Nanobody substitutions against Fretibacterium holo-[acyl-carrier-protein] synthase

Target, holo-[acyl-carrier-protein] synthase: MIAGIGIDLCRVSRMQRAVGSLRFVERVFRAEEIAYAESKGNERARAASYASAFAAREAFCKASGVPLARVALASGFCLLRKGGVPEIKLSPEIEALFLPGLPRRLWVSLTHDGDYAAAVVVIERL

Starting nanobody, numbered sequentially along its chain: QVQLQESGGGLVQAGGSLRLSCAASGSDFSLGKMGWYRQAPGKQREFVAISVGTRMFYAGSVKGRFTISRDNAKNTVYLQMNSLEPEDTAVYYCNVEWDLKNYWGQGTQVTVSA

In silico complex, binder last:
């Protein structure tokens, strides 16, 4: 059963400016996300990677009802790329906020075209 | 379990140099954030330098004087501290972040005398 769905767009050019700030990058993104983004060969590709990770956060918040501020403050959201497949990893703190004690599955799909990165998040109740 | 072992602190005169090391064990941190924070008496712990992926970040107060490096084969991060000033006196903590977890070392004292 689908318990939630969220979609979001993040402007790559705006993210490109924002990631010029070390404080912003360190505060918002987890180590694996930074390592993935910084493996890209040019500034635009790096910014698109960060934009995708940010859009995934916002899409998750829309799907789950967890406020973005709580995700950011807890540092409990990481977008992983295992074998090229995007996967969301959450801390136990964040998992407790939207379906405590219930079995669930998170699905994420990403795309990027032009100046936009997009993320869709689906929460499945098992 | 993850363990961090710091070494290299001590007493040095202003203008001198020290090299800190932090050896991590218990996991492969090649994709992790490894870095250094410091805390002077009566102050909050503050960022010094971090290494993540191929990128290094520095606090403004140490840029140009401190160099972070890592040896992924040894799972070790280093901090080369040159042109030390009395204001650099603090306990220096190794930090490793990976898999939504943060690990901290016990700290090593760096004291810079005038």
């Amino acid at each position: 059963m689908i318990a939630g769905i969220g979609i979001d767009l993040c402007r790559v050019s705006r993210m490109q400016r924002a990631v010029g700030s070390l404080r912003f990058v360190e505060r918002v993104f987890r180590a694996e996300e930074i390592a993935y983004a910084e493996s890209k060969g040019n500034e635009r590709a790096r910014a698109a990677s960060y934009a995708s990770a940010f859009a995934a956060r916002e899409a998750f918040c829309k799907a789950s009802g967890v406020p973005l501020a709580r995700v950011a403050l807890a540092s409990g959201f990481c977008l992983l790329r295992k074998g090229g497949v995007p996967e969301i990893k959450l801390s136990p703190e964040i998992e407790a906020l939207f379906l405590p004690g219930l079995p669930r599955r998170l699905w994420v799909s990403l795309t990027h075209d032009g100046d936009y990165a997009a993320a869709v998040v689906v929460i499945e109740r098992l | 379990q993850v363990q961090l072992q710091e070494s290299g602190g001590g007493l040095v005169q202003a203008g001198g140099s020290l090299r800190l090391s932090c050896a991590a064990s218990g996991s492969d941190f090649s994709l992790g954030k490894m870095g250094w924070y410091r805390q002077a008496p009566g102050k909050q712990r503050e960022f010094v330098a971090i290494s993540v992926g191929t990128r290094m970040f520095y606090a403004g107060s140490v840029k140009g004087r401190f160099t972070i490096s890592r040896d992924n084969a040894k799972n070790t991060v280093y901090l080369q501290m040159n042109s030390l000033e009395p204001e650099d006196t603090a306990v220096y903590y190794c930090n490793v972040e990976w898999d939504l977890k943060n690990y901290w070392g016990q700290g090593t004292q760096v004291t810079v005398s005038a």

All structures and binding effects described here were computed, and none was measured.

Step 1. The binder's phenylalanine 57 was changed to tryptophan, glutamate 97 to arginine and leucine 100 to glutamine. Phe57 (CDR2) had rested on target Leu22. In CDR3, Glu97 had formed a salt bridge with target Arg30 and a hydrogen bond to the Ala31 backbone, while Leu100 had lain against Arg30, Gly76, Cys78, Lys89 and Leu90. Together, the substitutions were a large predicted setback for binding. No reliable pose emerged, although repulsion between Arg97 and target Arg30 was one plausible cause.

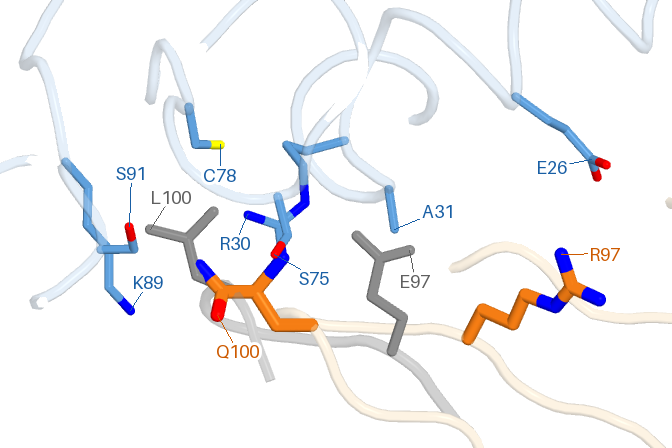
Leucine 100 to glutamine and glutamate 97 to arginine near target Arg30, Ala31 and Lys89, with old side chains gray, new ones orange and target residues blue. In every panel, a dashed line is a polar contact in that particular model; the discussion ignores those that don't recur across predictions.

Step 2. Glycine 53 in CDR2, which had grazed target Ala35, was changed to valine. Compared with the baseline, the variant showed essentially no change in predicted affinity and was not retained. Val53 packed against Ala35, suggesting room for a small hydrophobic group but little reward for it.

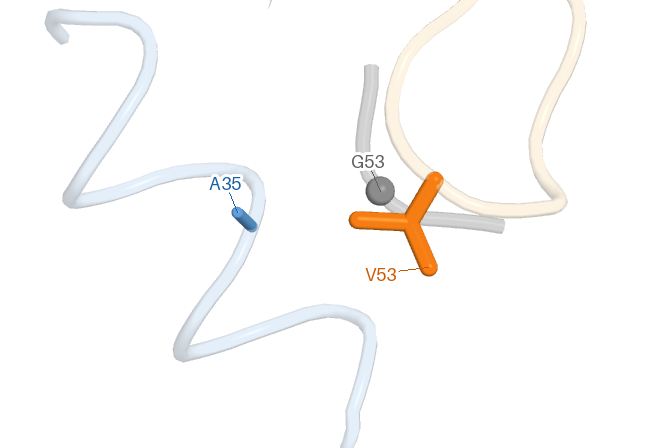
Glycine 53 to valine beside target Ala35.

Step 3. Glycine 32 (CDR1) was changed to valine, isoleucine 50 to methionine and methionine 56 to glutamate (both CDR2). Gly32 had only brushed target Ala31, and Ile50 target Glu26, while Met56 had no persistent contact. The substitutions left a stronger predicted binder, which became the baseline. Val32 packed on target Ala31 and Glu32, Met50 reached Leu22 and Glu26, and Glu56 stayed off the interface. Binder Lys33 also settled against Ala31, while Trp98 and Asp99 lost their contacts with Glu32. Fuller coverage of the target's helices probably helped, but no substitution was tested alone.

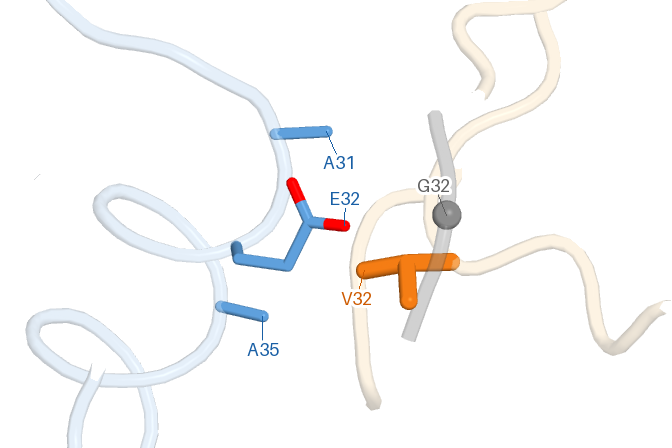
Glycine 32 to valine with target Ala31, Glu32 and Ala35.

Step 4. Tryptophan 98 in CDR3, now without a lasting target contact, was changed to glycine. The result was a predicted affinity gain, and the variant became the baseline. Gly98 hardly met target Glu32, but the backbone of neighboring Asp99 regained its hydrogen bond to that residue. Binder Lys33 lost its packing on Ala31, and Glu97 its packing on Arg30, although the salt bridge remained. Exchanging an idle, bulky ring for a flexible residue may have let the loop fit better.

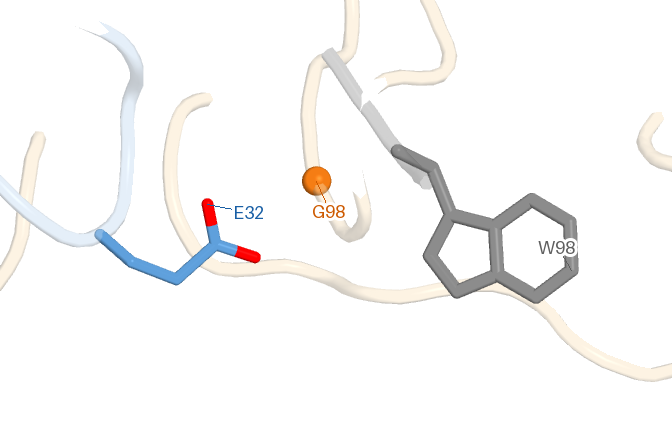
Tryptophan 98 to glycine near target Glu32.

Step 5. Valine 52 (CDR2) was changed to isoleucine, phenylalanine 57 to lysine and aspartate 99 to leucine. Val52 had sat against target Ile34 and Ala35, and Phe57 against Leu22 and Glu38. Asp99 had paired with target Lys89 besides bonding to Glu32. The variant's modelled hold on the target was much weaker, and the baseline stood. Its pose was uncertain, but leucine could not have supplied the charge for the Lys89 salt bridge, which may have contributed.

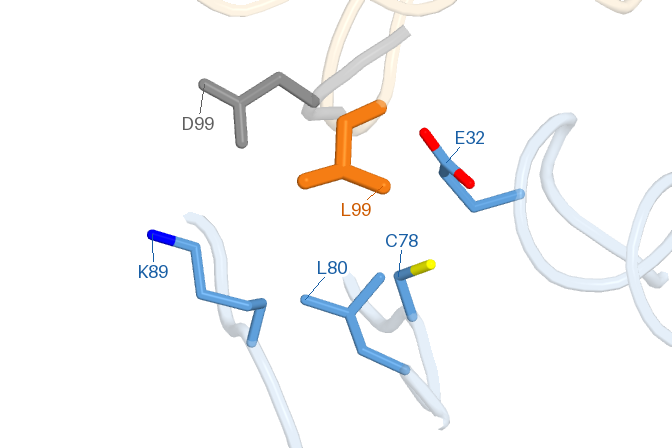
Aspartate 99 to leucine near target Glu32, Cys78 and Lys89.

Step 6. Phenylalanine 57, between target Leu22 and Glu38, was changed to tyrosine, and aspartate 99, the partner of target Glu32 and Lys89, to glutamate. The pair was predicted to weaken binding greatly and was discarded. Both substitutions were conservative, adding only a hydroxyl and a methylene group, and without a dependable pose the loss went unexplained.

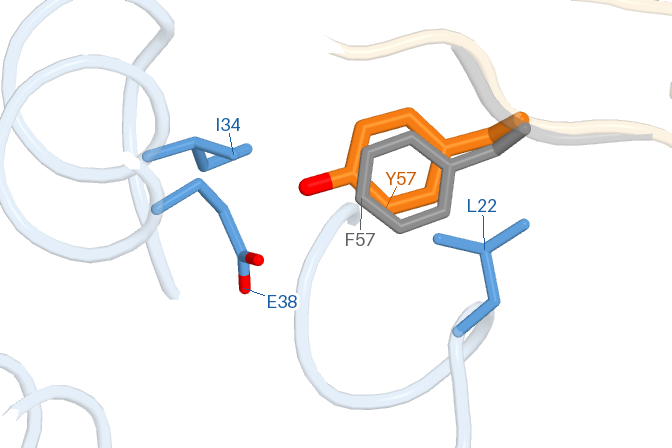
Phenylalanine 57 to tyrosine, laid onto the baseline pose, with target Leu22, Ile34 and Glu38.

Step 7. Glutamate 97 was changed to isoleucine and leucine 100 to arginine. Glu97 had engaged target Arg30 and Ala31, and Leu100 had filled the patch formed by Arg30, Gly76, Phe77, Cys78, Lys89 and Leu90. The combination was a severe setback for predicted binding and was dropped. No pose could be trusted. Removing an acid while adding a base near target Arg30 and Lys89 probably spoiled the charge match.

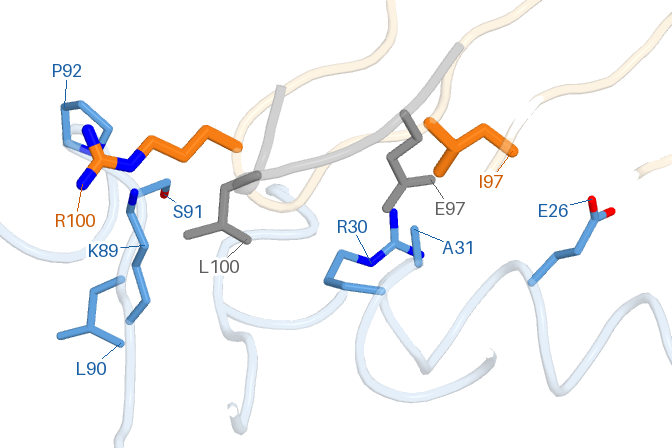
Leucine 100 to arginine and glutamate 97 to isoleucine, laid onto the baseline pose, near target Arg30, Lys89 and Leu90.

Step 8. Methionine 50 was changed to lysine, aspartate 99 to histidine and leucine 100 to glutamate. Met50 had covered target Leu22 and Glu26, Asp99 had bonded to Glu32 and Lys89, and Leu100 had occupied the Cys78 patch. Relative to the baseline, which was kept, the variant showed a large loss of predicted affinity. In a shifted pose, Lys50 formed a salt bridge with target Glu26, but His99 and Glu100 made no stable contacts, and framework Tyr37 lost its hydrogen bond to Glu26. The new ion pair apparently could not offset the detachment of these CDR3 residues.

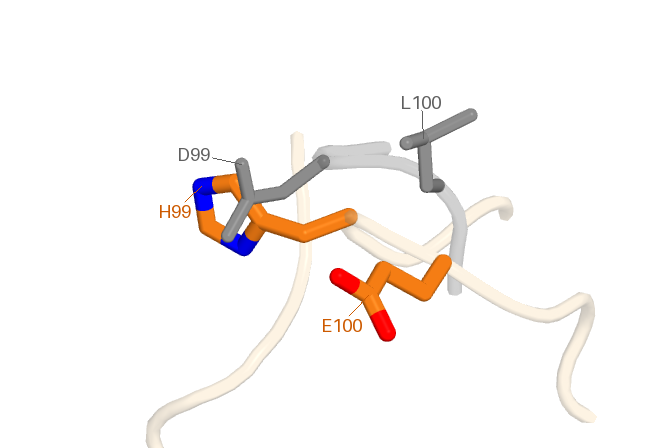
Leucine 100 to glutamate and aspartate 99 to histidine, with the old binder laid onto the new pose and no target residue close enough to draw.

Step 9. Methionine 50, lying on target Leu22 and Glu26, was changed to alanine, and glutamate 97, bonded to target Arg30 and Ala31, to leucine. These substitutions left a far weaker predicted binder and were not kept. The nanobody adopted a different pose, with Ala50 scarcely reaching Leu22 and Leu97 skimming Glu26, Ala31 and Ile34. Alanine was probably too short to maintain the packing, and leucine could form neither of the glutamate's polar bonds.

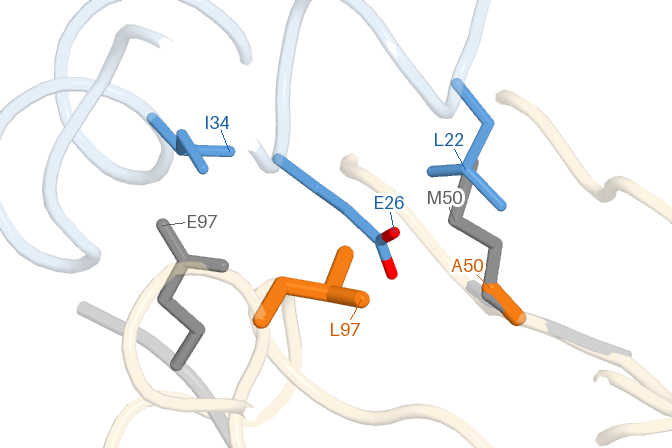
Glutamate 97 to leucine and methionine 50 to alanine, with the old binder laid onto the new pose, near target Leu22, Glu26 and Ile34.

Step 10. Glutamate 97 was changed to tryptophan, aspartate 99 to asparagine and leucine 100 to glutamine. The acids had paired with target Arg30 and Lys89, respectively, and the leucine had packed against both. Predicted affinity fell steeply, leaving the baseline in place. The variant had no well-defined pose, plausibly because it lacked both negative charges as well as the hydrophobic side chain.

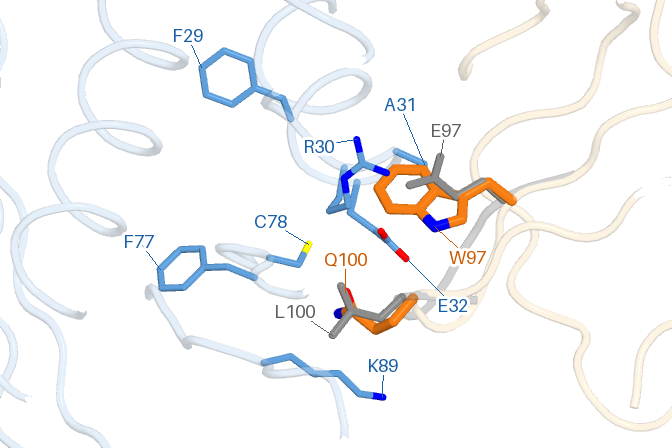
Leucine 100 to glutamine and glutamate 97 to tryptophan, laid onto the baseline pose, near target Arg30, Ala31 and Cys78.

Step 11. Glycine 53, at the edge of target Ala35, was changed to serine, and leucine 100, in the Cys78 patch, to glutamine. The variant's computed hold was much weaker, and it was set aside. No credible pose was obtained. Since position 53 had tolerated valine, the likelier cause was a polar amide where leucine had packed, although serine was not tested separately.

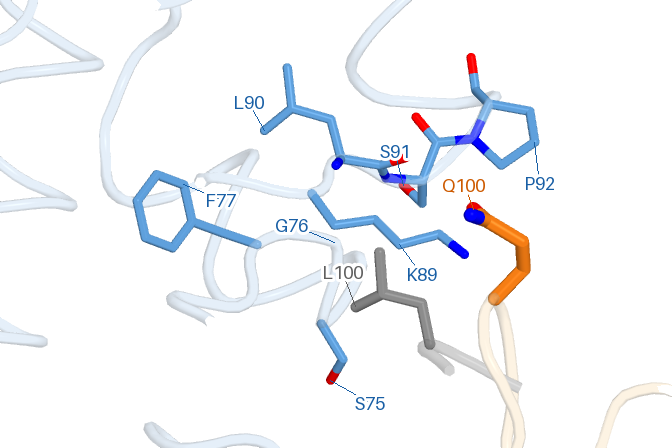
Leucine 100 to glutamine, laid onto the baseline pose, with target Gly76, Phe77, Lys89 and Leu90.

Step 12. Serine 30 (CDR1) was changed to arginine, glycine 53 to phenylalanine and leucine 100 to proline. Ser30 had no regular target contact, Gly53 had lightly met target Ala35, and Leu100 had packed on the Cys78 patch. The set was predicted to weaken binding sharply and was rejected. The pose was unresolved. Proline may have distorted CDR3 while removing leucine's reach, though the other substitutions could also have contributed.

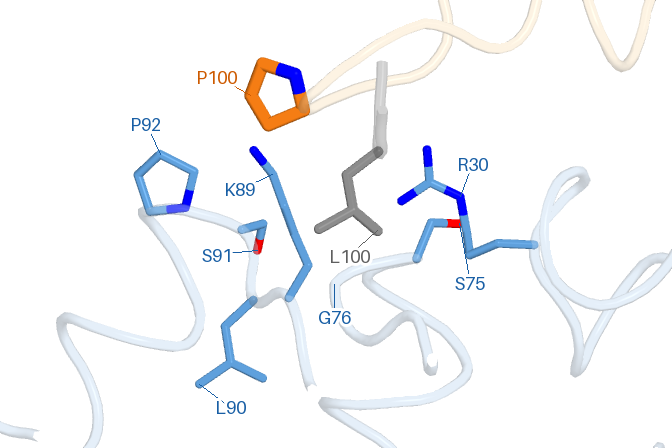
Leucine 100 to proline near target Arg30, Gly76, Lys89 and Leu90.

Step 13. Phenylalanine 57, which had spanned target Leu22 and Glu38, was changed to alanine, and aspartate 99, bonded to target Glu32 and Lys89, to glutamate. The pair was a major predicted setback, so the baseline remained. Ala57 kept Leu22 but lost Glu38, and Glu99 kept the salt bridge but lost the backbone hydrogen bond. These modest changes did not readily explain so large a drop. Glu99 was shared with step 6, hinting that side-chain length mattered there.

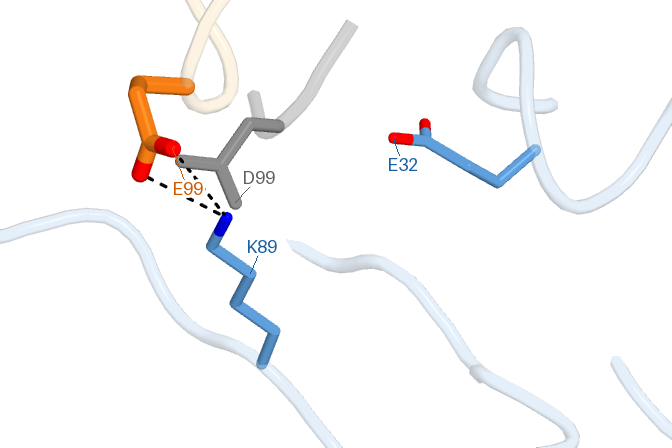
Aspartate 99 to glutamate with target Glu32 and Lys89.

Step 14. Lysine 33 (CDR1) was changed to arginine, glutamate 97 to valine and leucine 100 to glutamine. Lys33 and Glu97 had formed salt bridges with target Glu26 and Arg30, respectively, and Leu100 had rested in the Cys78 patch. Against the baseline, the variant showed a heavy loss of predicted affinity and was not adopted. Its placement was unreliable. Arginine preserved the charge at position 33, so suspicion fell mainly on the CDR3 substitutions.

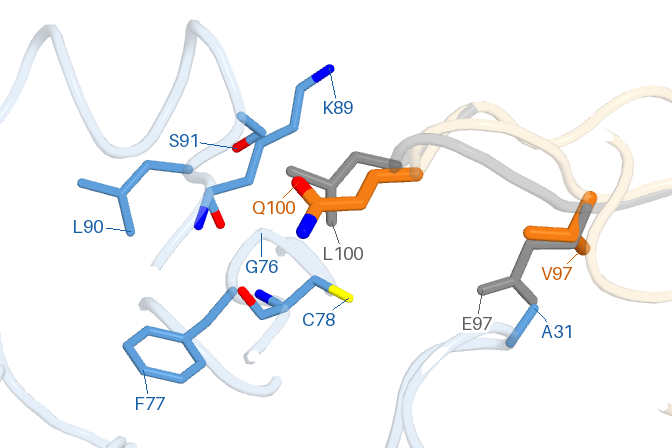
Leucine 100 to glutamine and glutamate 97 to valine, laid onto the baseline pose, near target Ala31, Cys78 and Lys89.

Step 15. Leucine 31 (CDR1), which had no sustained target contact, was changed to phenylalanine, and phenylalanine 57, against target Leu22 and Glu38, to isoleucine. The substitutions gave a stronger predicted binder, which became the baseline. Phe31 stayed clear of the target, Ile57 packed on Glu38 alone, and binder Lys33 returned to target Ala31. An aromatic ring at position 57 was evidently dispensable, but the contacts did not clearly account for the gain or assign it to either substitution.

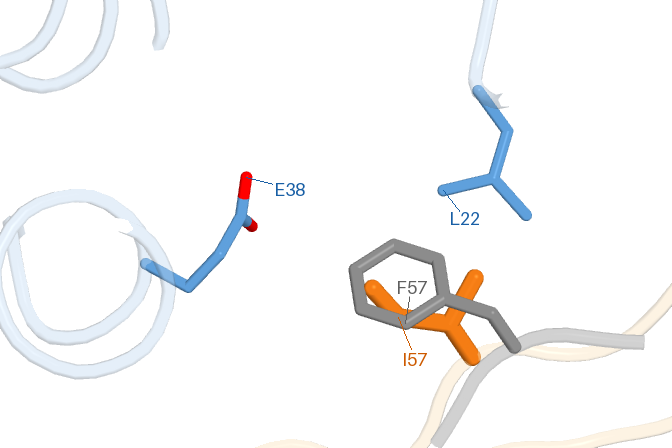
Phenylalanine 57 to isoleucine with target Leu22 and Glu38.

Step 16. Arginine 55 (CDR2) was changed to tyrosine and leucine 100 to phenylalanine. Arg55 had lain against target Glu38, near the like-charged Arg46, and Leu100 had covered the Cys78 patch, now including Ser91. The outcome was a predicted affinity loss, and the baseline was kept. Tyr55 packed on Glu38 and Ser39, and Phe100 extended to Ser75 and Phe77, while binder Lys33 lost Ala31. Broader contact did not help, perhaps because the ring fitted less well than leucine or because a positive charge near Glu38 was lost.

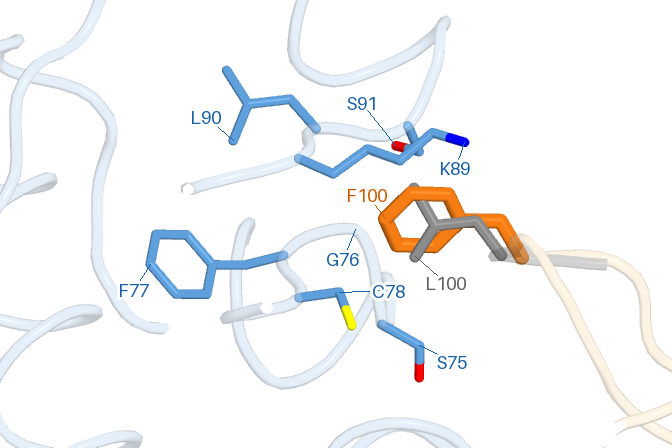
Leucine 100 to phenylalanine with target Ser75, Phe77, Cys78 and Leu90.

The best design was that of step 15, predicted to bind far better than the starting nanobody and modelled with a confident interface. It carried Phe31, Val32, Met50, Glu56, Ile57 and Gly98.

Final sequence: QVQLQESGGGLVQAGGSLRLSCAASGSDFSFVKMGWYRQAPGKQREFVAMSVGTREIYAGSVKGRFTISRDNAKNTVYLQMNSLEPEDTAVYYCNVEGDLKNYWGQGTQVTVSA

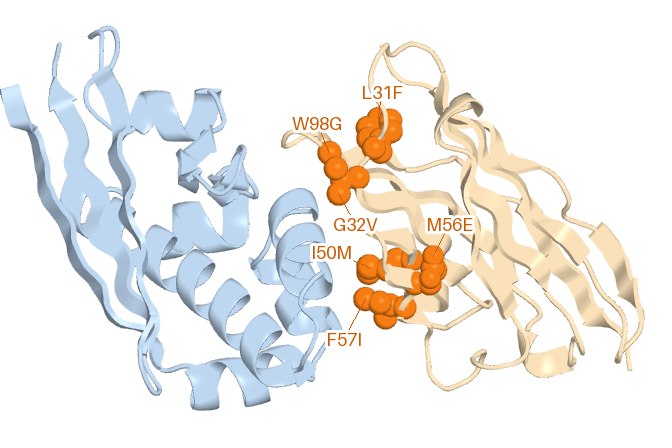
The final complex, with the target pale blue, the binder pale orange and side chains that differ from the start as orange spheres.

Overall, the predictions favored a CDR3 with glutamate at 97 for target Arg30 and the Ala31 backbone, aspartate at 99 for Lys89 and Glu32, and leucine at 100 for the patch around Cys78 and Leu90. Every variant that altered one of these fared worse, although each also carried other substitutions. At position 98, glycine was preferred to tryptophan.

Along the target's helices, the favored binder met Glu26 with the charge of Lys33 and a hydrogen bond from Tyr37, and placed Arg55 against Glu38. Hydrophobic side chains supplied the rest: Val32 on Ala31 and Glu32, Phe47 and Met50 on Leu22, Val52 on Ile34 and Ala35, and Ile57 on Glu38. The predictions argued against removing the CDR3 acids, lengthening Asp99, or placing polar, charged or proline residues at 100, and they did not reward added contact for its own sake.